Researcher: The site on this target, a rubrerythrin diiron-binding domain-containing protein from Ignavibacteriota, mixes greasy helical surfaces with a stretch of strand and charged loops. How does a minibinder cover the hydrocarbon while satisfying the polar groups around it?

The target sequence: MRIETTKDILKHSRKFHKLIAEYYHSLSKNSDKERVKLLLNYLEERENQIEKTLEEMEFSLSSHVLNSWFSHSQCQTRLDQLAKLVTEENPDIDKVIDQFIYMDNCLIKIYSKLVHSAENVDVQEFFDNLTKLEENHKKKILKNASQFQDI

The starting binder, 63 residues long: DEEDVSFIDVFFIFKLIIALAIARQRIRRARRDGDDDDEEEEEEEALLRKLASLVSKLIRLLS

Modeller: It starts by pairing a short strand with the target's backbone at Cys75 and laying its first helix across target Phe16, Leu19, Tyr23 and Leu82. Its second helix touches only lightly. All the structures here, and every gain, loss or tie, are computed rather than measured.

Researcher: What happens in the trial of F11M/A21L?

Modeller: The modelled interface improves greatly, and both swaps are carried forward. Both lie in the binder's first helix. Met11 keeps target His12 and Phe16 but gives up the old ring's contacts with Ser13, Leu107 and Ile110. Leu21 keeps target Tyr23 and Val86 and also reaches Leu85. Meanwhile, binder Glu2 gains a hydrogen bond to target Tyr102, and binder Glu3 pairs backbones with target Thr77. Flexible methionine and a larger side chain at 21 may seat the helix better, but neither can be credited alone.

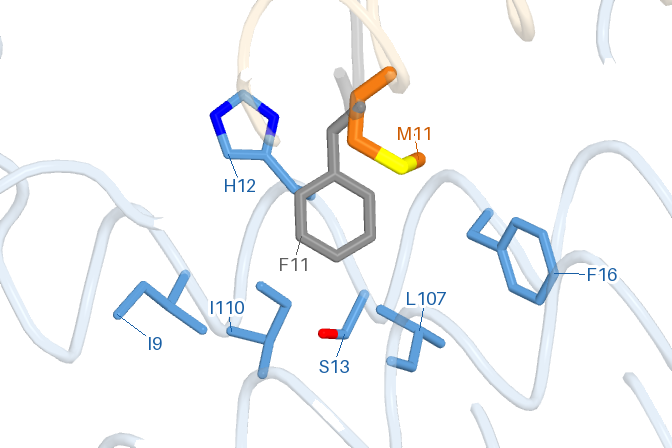
F11M near target His12, Ser13, Phe16, Leu107 and Ile110, with the old side chain gray, the new one orange and target residues blue. Only one of the repeated predictions is pictured each time, with dashes for its possible hydrogen bonds; some don't hold up in repeat predictions, and the text doesn't count them.

Researcher: And R49K?

Modeller: It ranks about level with the best design so far and is not kept. In the binder's second helix, Arg49 only grazes target Thr87, whereas lysine rests against it. Both are long and positive, which may explain the tie.

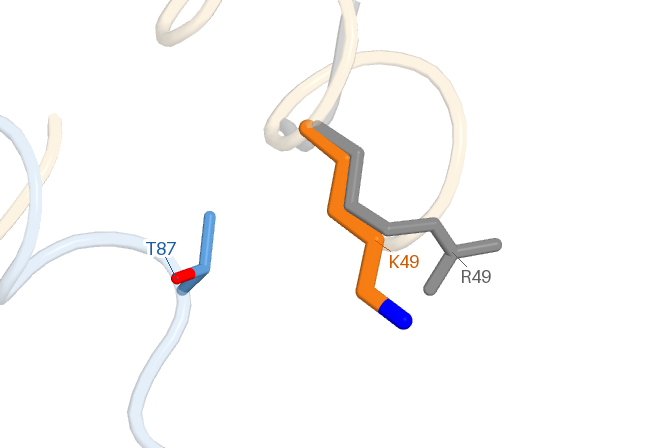
R49K beside target Thr87.

Researcher: How does E2K/I13A/K15R fare?

Modeller: It ranks far worse, with no reliable placement on the target. Binder Glu2, in the opening loop, had a salt bridge to target Arg78 and a hydrogen bond to Tyr102; lysine reverses its charge. In the first helix, alanine shortens the side chain that met target Leu79, and arginine replaces a lysine lying on target Leu19. Charge reversal is a plausible culprit, but the swaps are not separated.

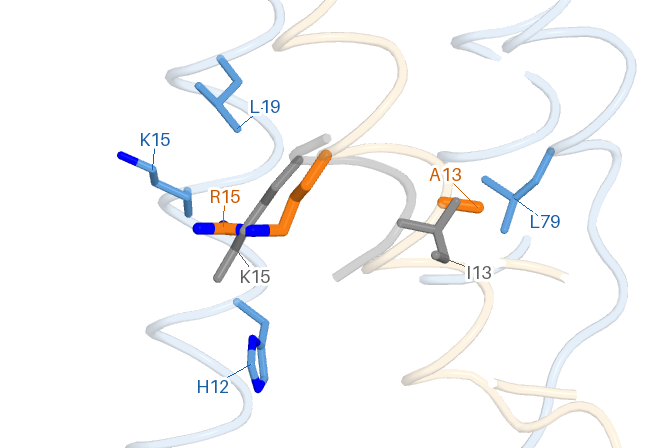
K15R and I13A laid onto the earlier design's pose, with target His12, Lys15, Leu19 and Leu79.

Researcher: What about E3D?

Modeller: The ranking hardly moves, so Glu3 stays. This binder strand residue makes a backbone hydrogen bond with target Thr77, while the shorter aspartate only brushes Cys75, Gln76 and Thr77. New packing elsewhere, including binder Arg24 and Arg28 on target Glu89, may compensate.

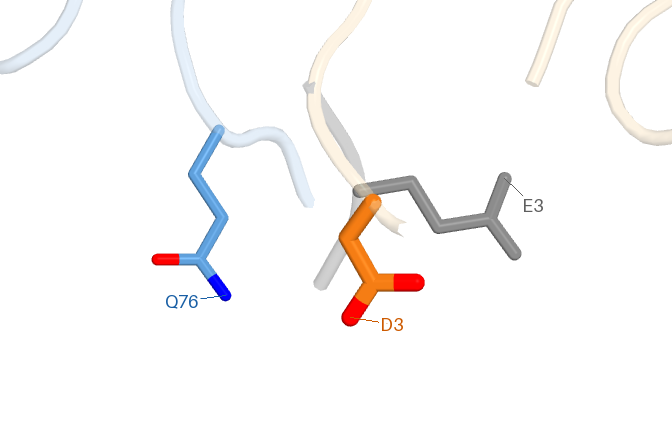
E3D beside target Gln76.

Researcher: What does R32Q do?

Modeller: The prediction is essentially unchanged, and the swap is left out. Arg32, at the far end of the binder's first helix, hydrogen-bonds to the backbone of target Lys29; glutamine just skims target Asn30. A bond at this rim may be worth little because water competes for it.

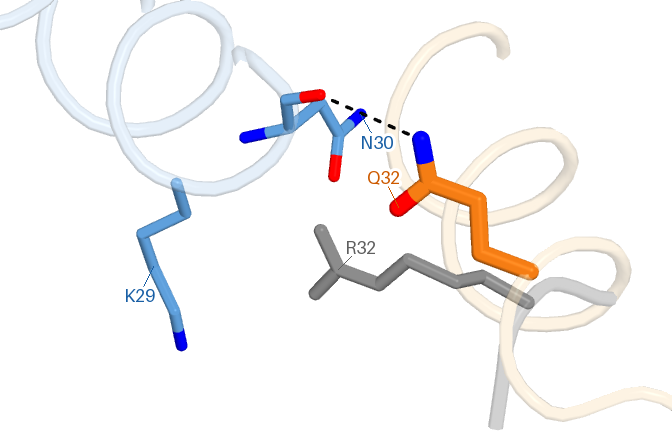
R32Q with target Lys29 and Asn30.

Researcher: And D4N/S6P/A52V?

Modeller: This comes out ahead in the prediction and becomes the best design so far. In the binder's strand, neutral Asn4 settles against target Gln74, which aspartate scarcely reached. Pro6 gives up serine's hydrogen bond to target Arg2, but may stiffen the junction with the first helix. In the second helix, Val52 offers target Val86 more hydrocarbon than alanine did. Target Leu79 gains contact with binder Glu3 and loses it with Ile13 and Ile17. The benefit belongs to the swaps as a set.

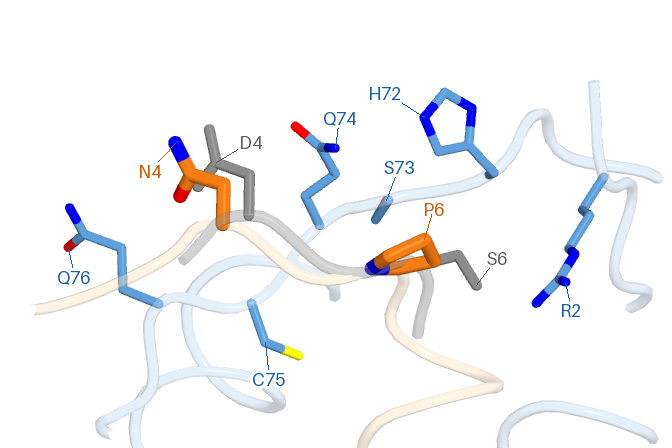
S6P and D4N with target Arg2, His72, Ser73, Gln74, Cys75 and Gln76.

Researcher: Where does E3Y/I17V/K57R land?

Modeller: Far lower, and no dependable bound arrangement emerges. Binder Glu3 had paired with target Thr77 and leaned on Leu79; tyrosine replaces its charge with a ring. Valine trims binder Ile17, which covered target Leu82, Leu85 and Val86. Binder Lys57, in the second helix, had no lasting target contact. Any of these swaps could contribute.

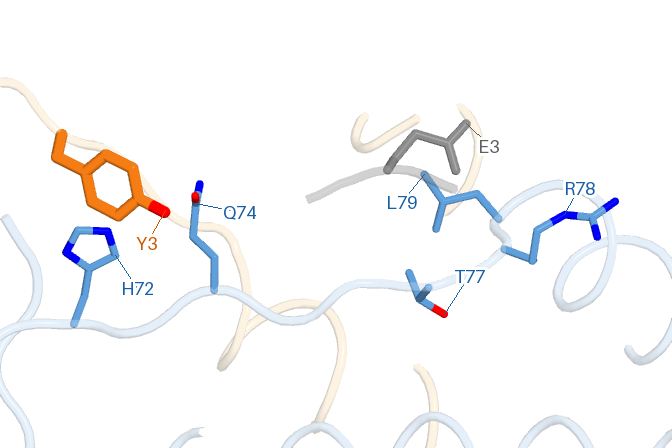
E3Y laid onto the earlier design's pose, with target His72, Gln74, Thr77, Arg78 and Leu79.

Researcher: How about D1N?

Modeller: It is predicted to diminish binding sharply, leaving the binder's position uncertain. Asp1, at the binder's tip, sat near the like charge of target Asp80, so neutralizing it might have been expected to help. That contact does not explain the result, though nearby target Arg78 could favor an acid.

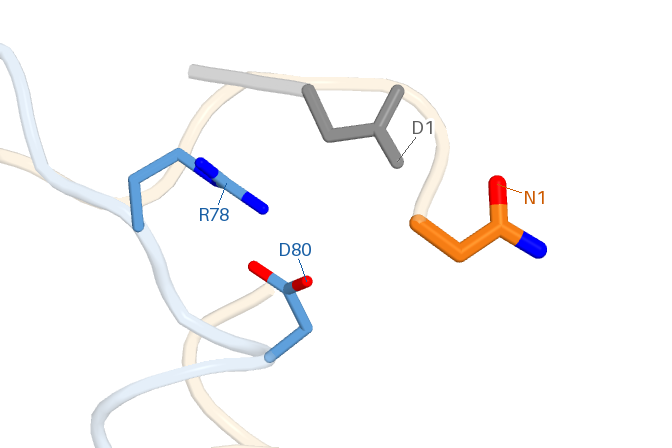
D1N laid onto the earlier design's pose, with target Arg78 and Asp80.

Researcher: What is the outcome for V10Y?

Modeller: The modelled interface deteriorates severely, with no trustworthy docking. Val10, early in the binder's first helix, nestles against target Cys75 and Met103. A space that suits valine probably cannot hold a large ring with a hydroxyl.

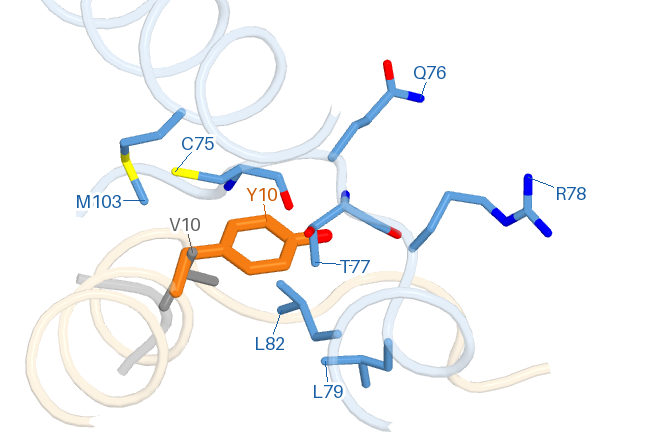
V10Y laid onto the earlier design's pose, with target Cys75, Thr77, Leu79, Leu82 and Met103.

Researcher: And E3Y by itself?

Modeller: It ranks much worse, again without a reliable placement. So in this design, replacing binder Glu3 is enough to unsettle the model, even with Ile17 and Lys57 intact. Tyrosine can in principle make the same backbone bond to target Thr77 and pack on Leu79, so the old contacts give no clear reason.

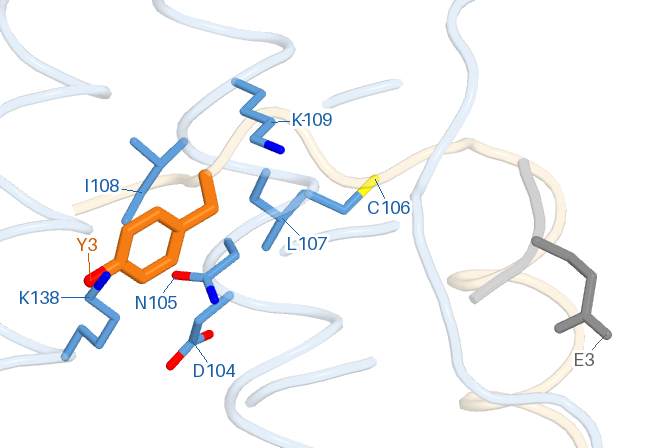
E3Y laid onto the earlier design's pose, with target Asp104, Asn105, Cys106, Leu107, Ile108, Lys109 and Lys138.

Researcher: What comes of I22P?

Modeller: It falls far behind in the prediction, and no convincing complex forms. Binder Ile22 lay against target Glu22 and Tyr23. Proline offers less reach and lacks the backbone hydrogen that a mid-helix position needs, so it probably distorts the main contact helix.

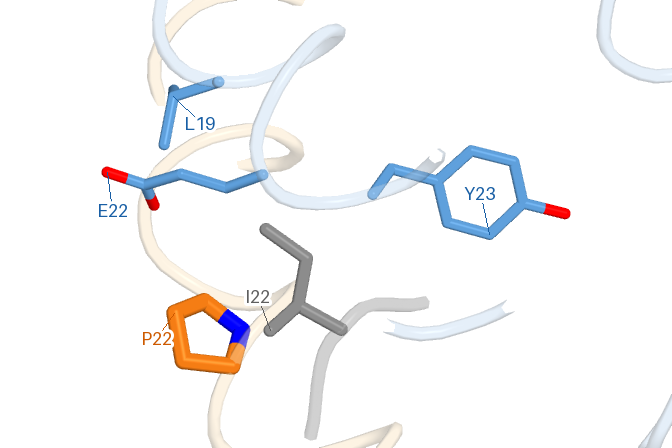
I22P laid onto the earlier design's pose, with target Leu19, Glu22 and Tyr23.

Researcher: And E2I?

Modeller: It ranks far lower, with the binding mode unresolved. Binder Glu2 rested on target Arg78 and Tyr102 and hydrogen-bonded to the tyrosine. Isoleucine can neither make that side-chain bond nor complement arginine's charge. Together with the earlier variant carrying lysine here, this suggests a preference for an acid.

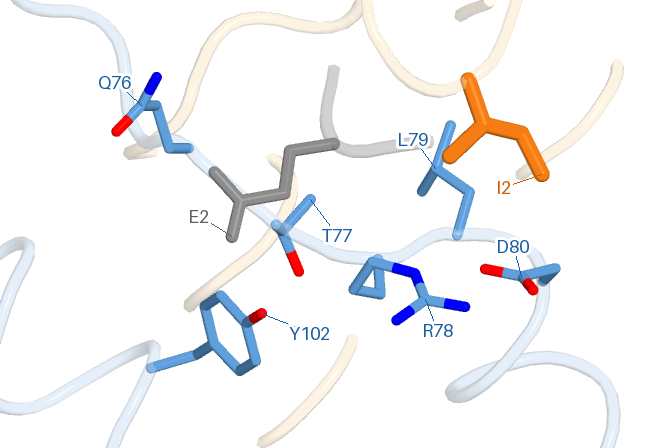
E2I laid onto the earlier design's pose, with target Gln76, Thr77, Arg78, Leu79, Asp80 and Tyr102.

Researcher: How does V10Y/K15S/I17V compare?

Modeller: It ranks much worse and cannot be placed with confidence. Serine shortens binder Lys15, which hydrogen-bonded to target His12 and lay along target Lys15 and Leu19. Valine reduces binder Ile17's cover of target Leu82, Leu85 and Val86. But V10Y causes a comparable drop alone, so the other swaps cannot be judged.

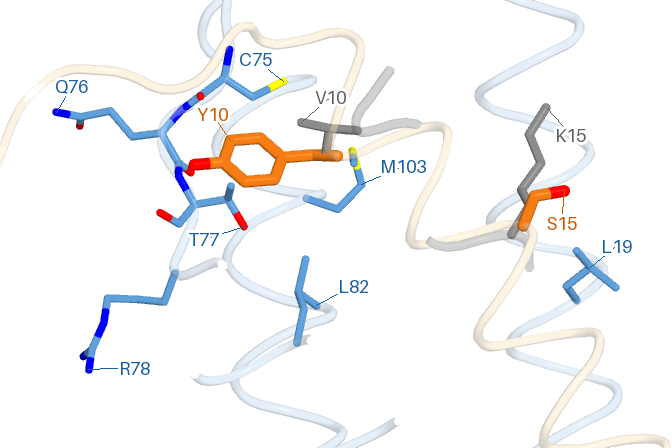
V10Y and K15S laid onto the earlier design's pose, with target Leu19, Cys75, Thr77, Leu82 and Met103.

Researcher: What about I8P/V10Y/Q25A?

Modeller: The modelled interface deteriorates greatly, with no credible fit. Along the binder's first helix, proline replaces Ile8, which touched target Arg2 and His12. Alanine removes Gln25's side chain, which packed on target Ser26 and Leu27 and hydrogen-bonded to Asn30. Both could cost something, but V10Y again masks their effects.

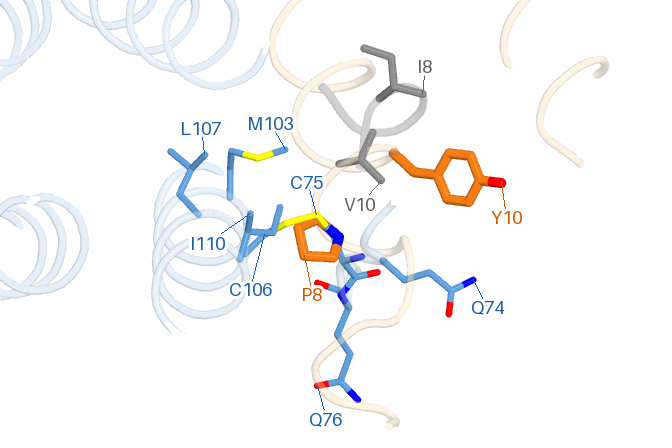
V10Y and I8P laid onto the earlier design's pose, with target Gln74, Cys75, Met103, Cys106, Leu107 and Ile110.

Researcher: What does L47R do?

Modeller: It is predicted to boost binding and is carried forward. Neither leucine nor arginine at this position in the binder's second helix keeps contact with the target, so contacts do not explain the gain. Arginine might stabilize the binder by pairing with its nearby glutamates, but that is conjecture.

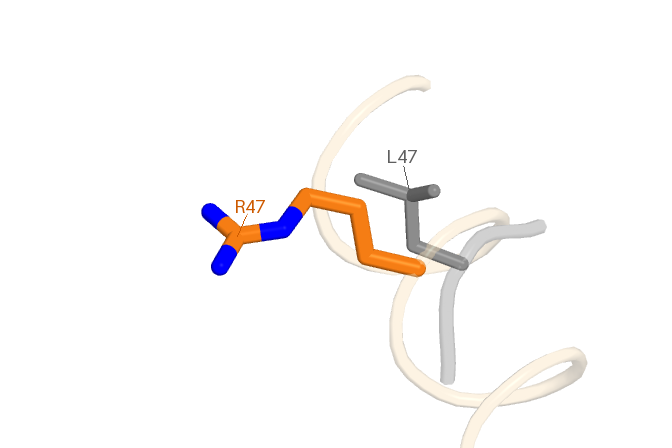
L47R, with no target residue close enough to be drawn.

Researcher: And E3Y on the design carrying Arg47?

Modeller: Here it ranks about the same, and it is not adopted. Binder Tyr3 preserves the backbone pairing with target Thr77 and the packing on Leu79, losing glutamate's hydrogen bond to the Leu79 backbone. Binder Glu2 gains a hydrogen bond to target Gln76. Tyrosine therefore can fit, and its earlier collapse seems to depend on the surrounding design.

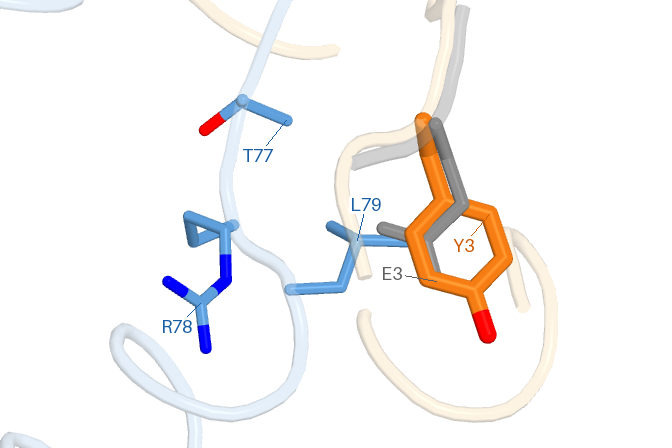
E3Y with target Thr77, Arg78 and Leu79.

Researcher: Which design is best overall?

Modeller: The one with D4N/S6P/F11M/A21L/L47R/A52V. It ranks far better than the start, and its interface is predicted with confidence.

Its sequence: DEENVPFIDVMFIFKLIIALLIARQRIRRARRDGDDDDEEEEEEEARLRKLVSLVSKLIRLLS

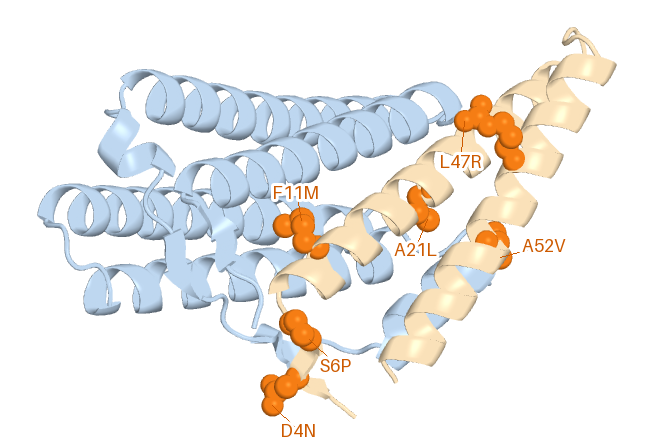
The whole final complex, with the target pale blue, the binder pale orange and side chains that differ from the start as orange spheres.

Researcher: So what does this target want from a binder?

Modeller: The predictions favor acids at binder positions 1 and 2, beside target Arg78 and Tyr102, followed by a strand whose residues 3 and 5 pair with the backbone of target Thr77 and Cys75.

They also favor an unbroken helix with a hydrophobic face. Binder Phe7, a compact Val10, Met11, Phe14 and Ile18 cover the region around target Phe16, Phe100 and Met103. Binder Leu21 and Ile22 meet target Tyr23, while binder Ile17, Val52 and Ile59 cover the target helix running from Leu82 to Val86. At the rim, binder Gln25 bonds to target Asn30, and binder Arg31 to target Glu89. Many of these roles rest on modelled contacts alone.

The predictions tolerate lysine at binder position 49 and glutamine at 32, and prefer arginine to leucine at 47. They argue against removing the opening acids, putting tyrosine at 10 or placing proline at 22. Tyrosine at 3 brings no predicted gain and is tolerated only in the design with Arg47.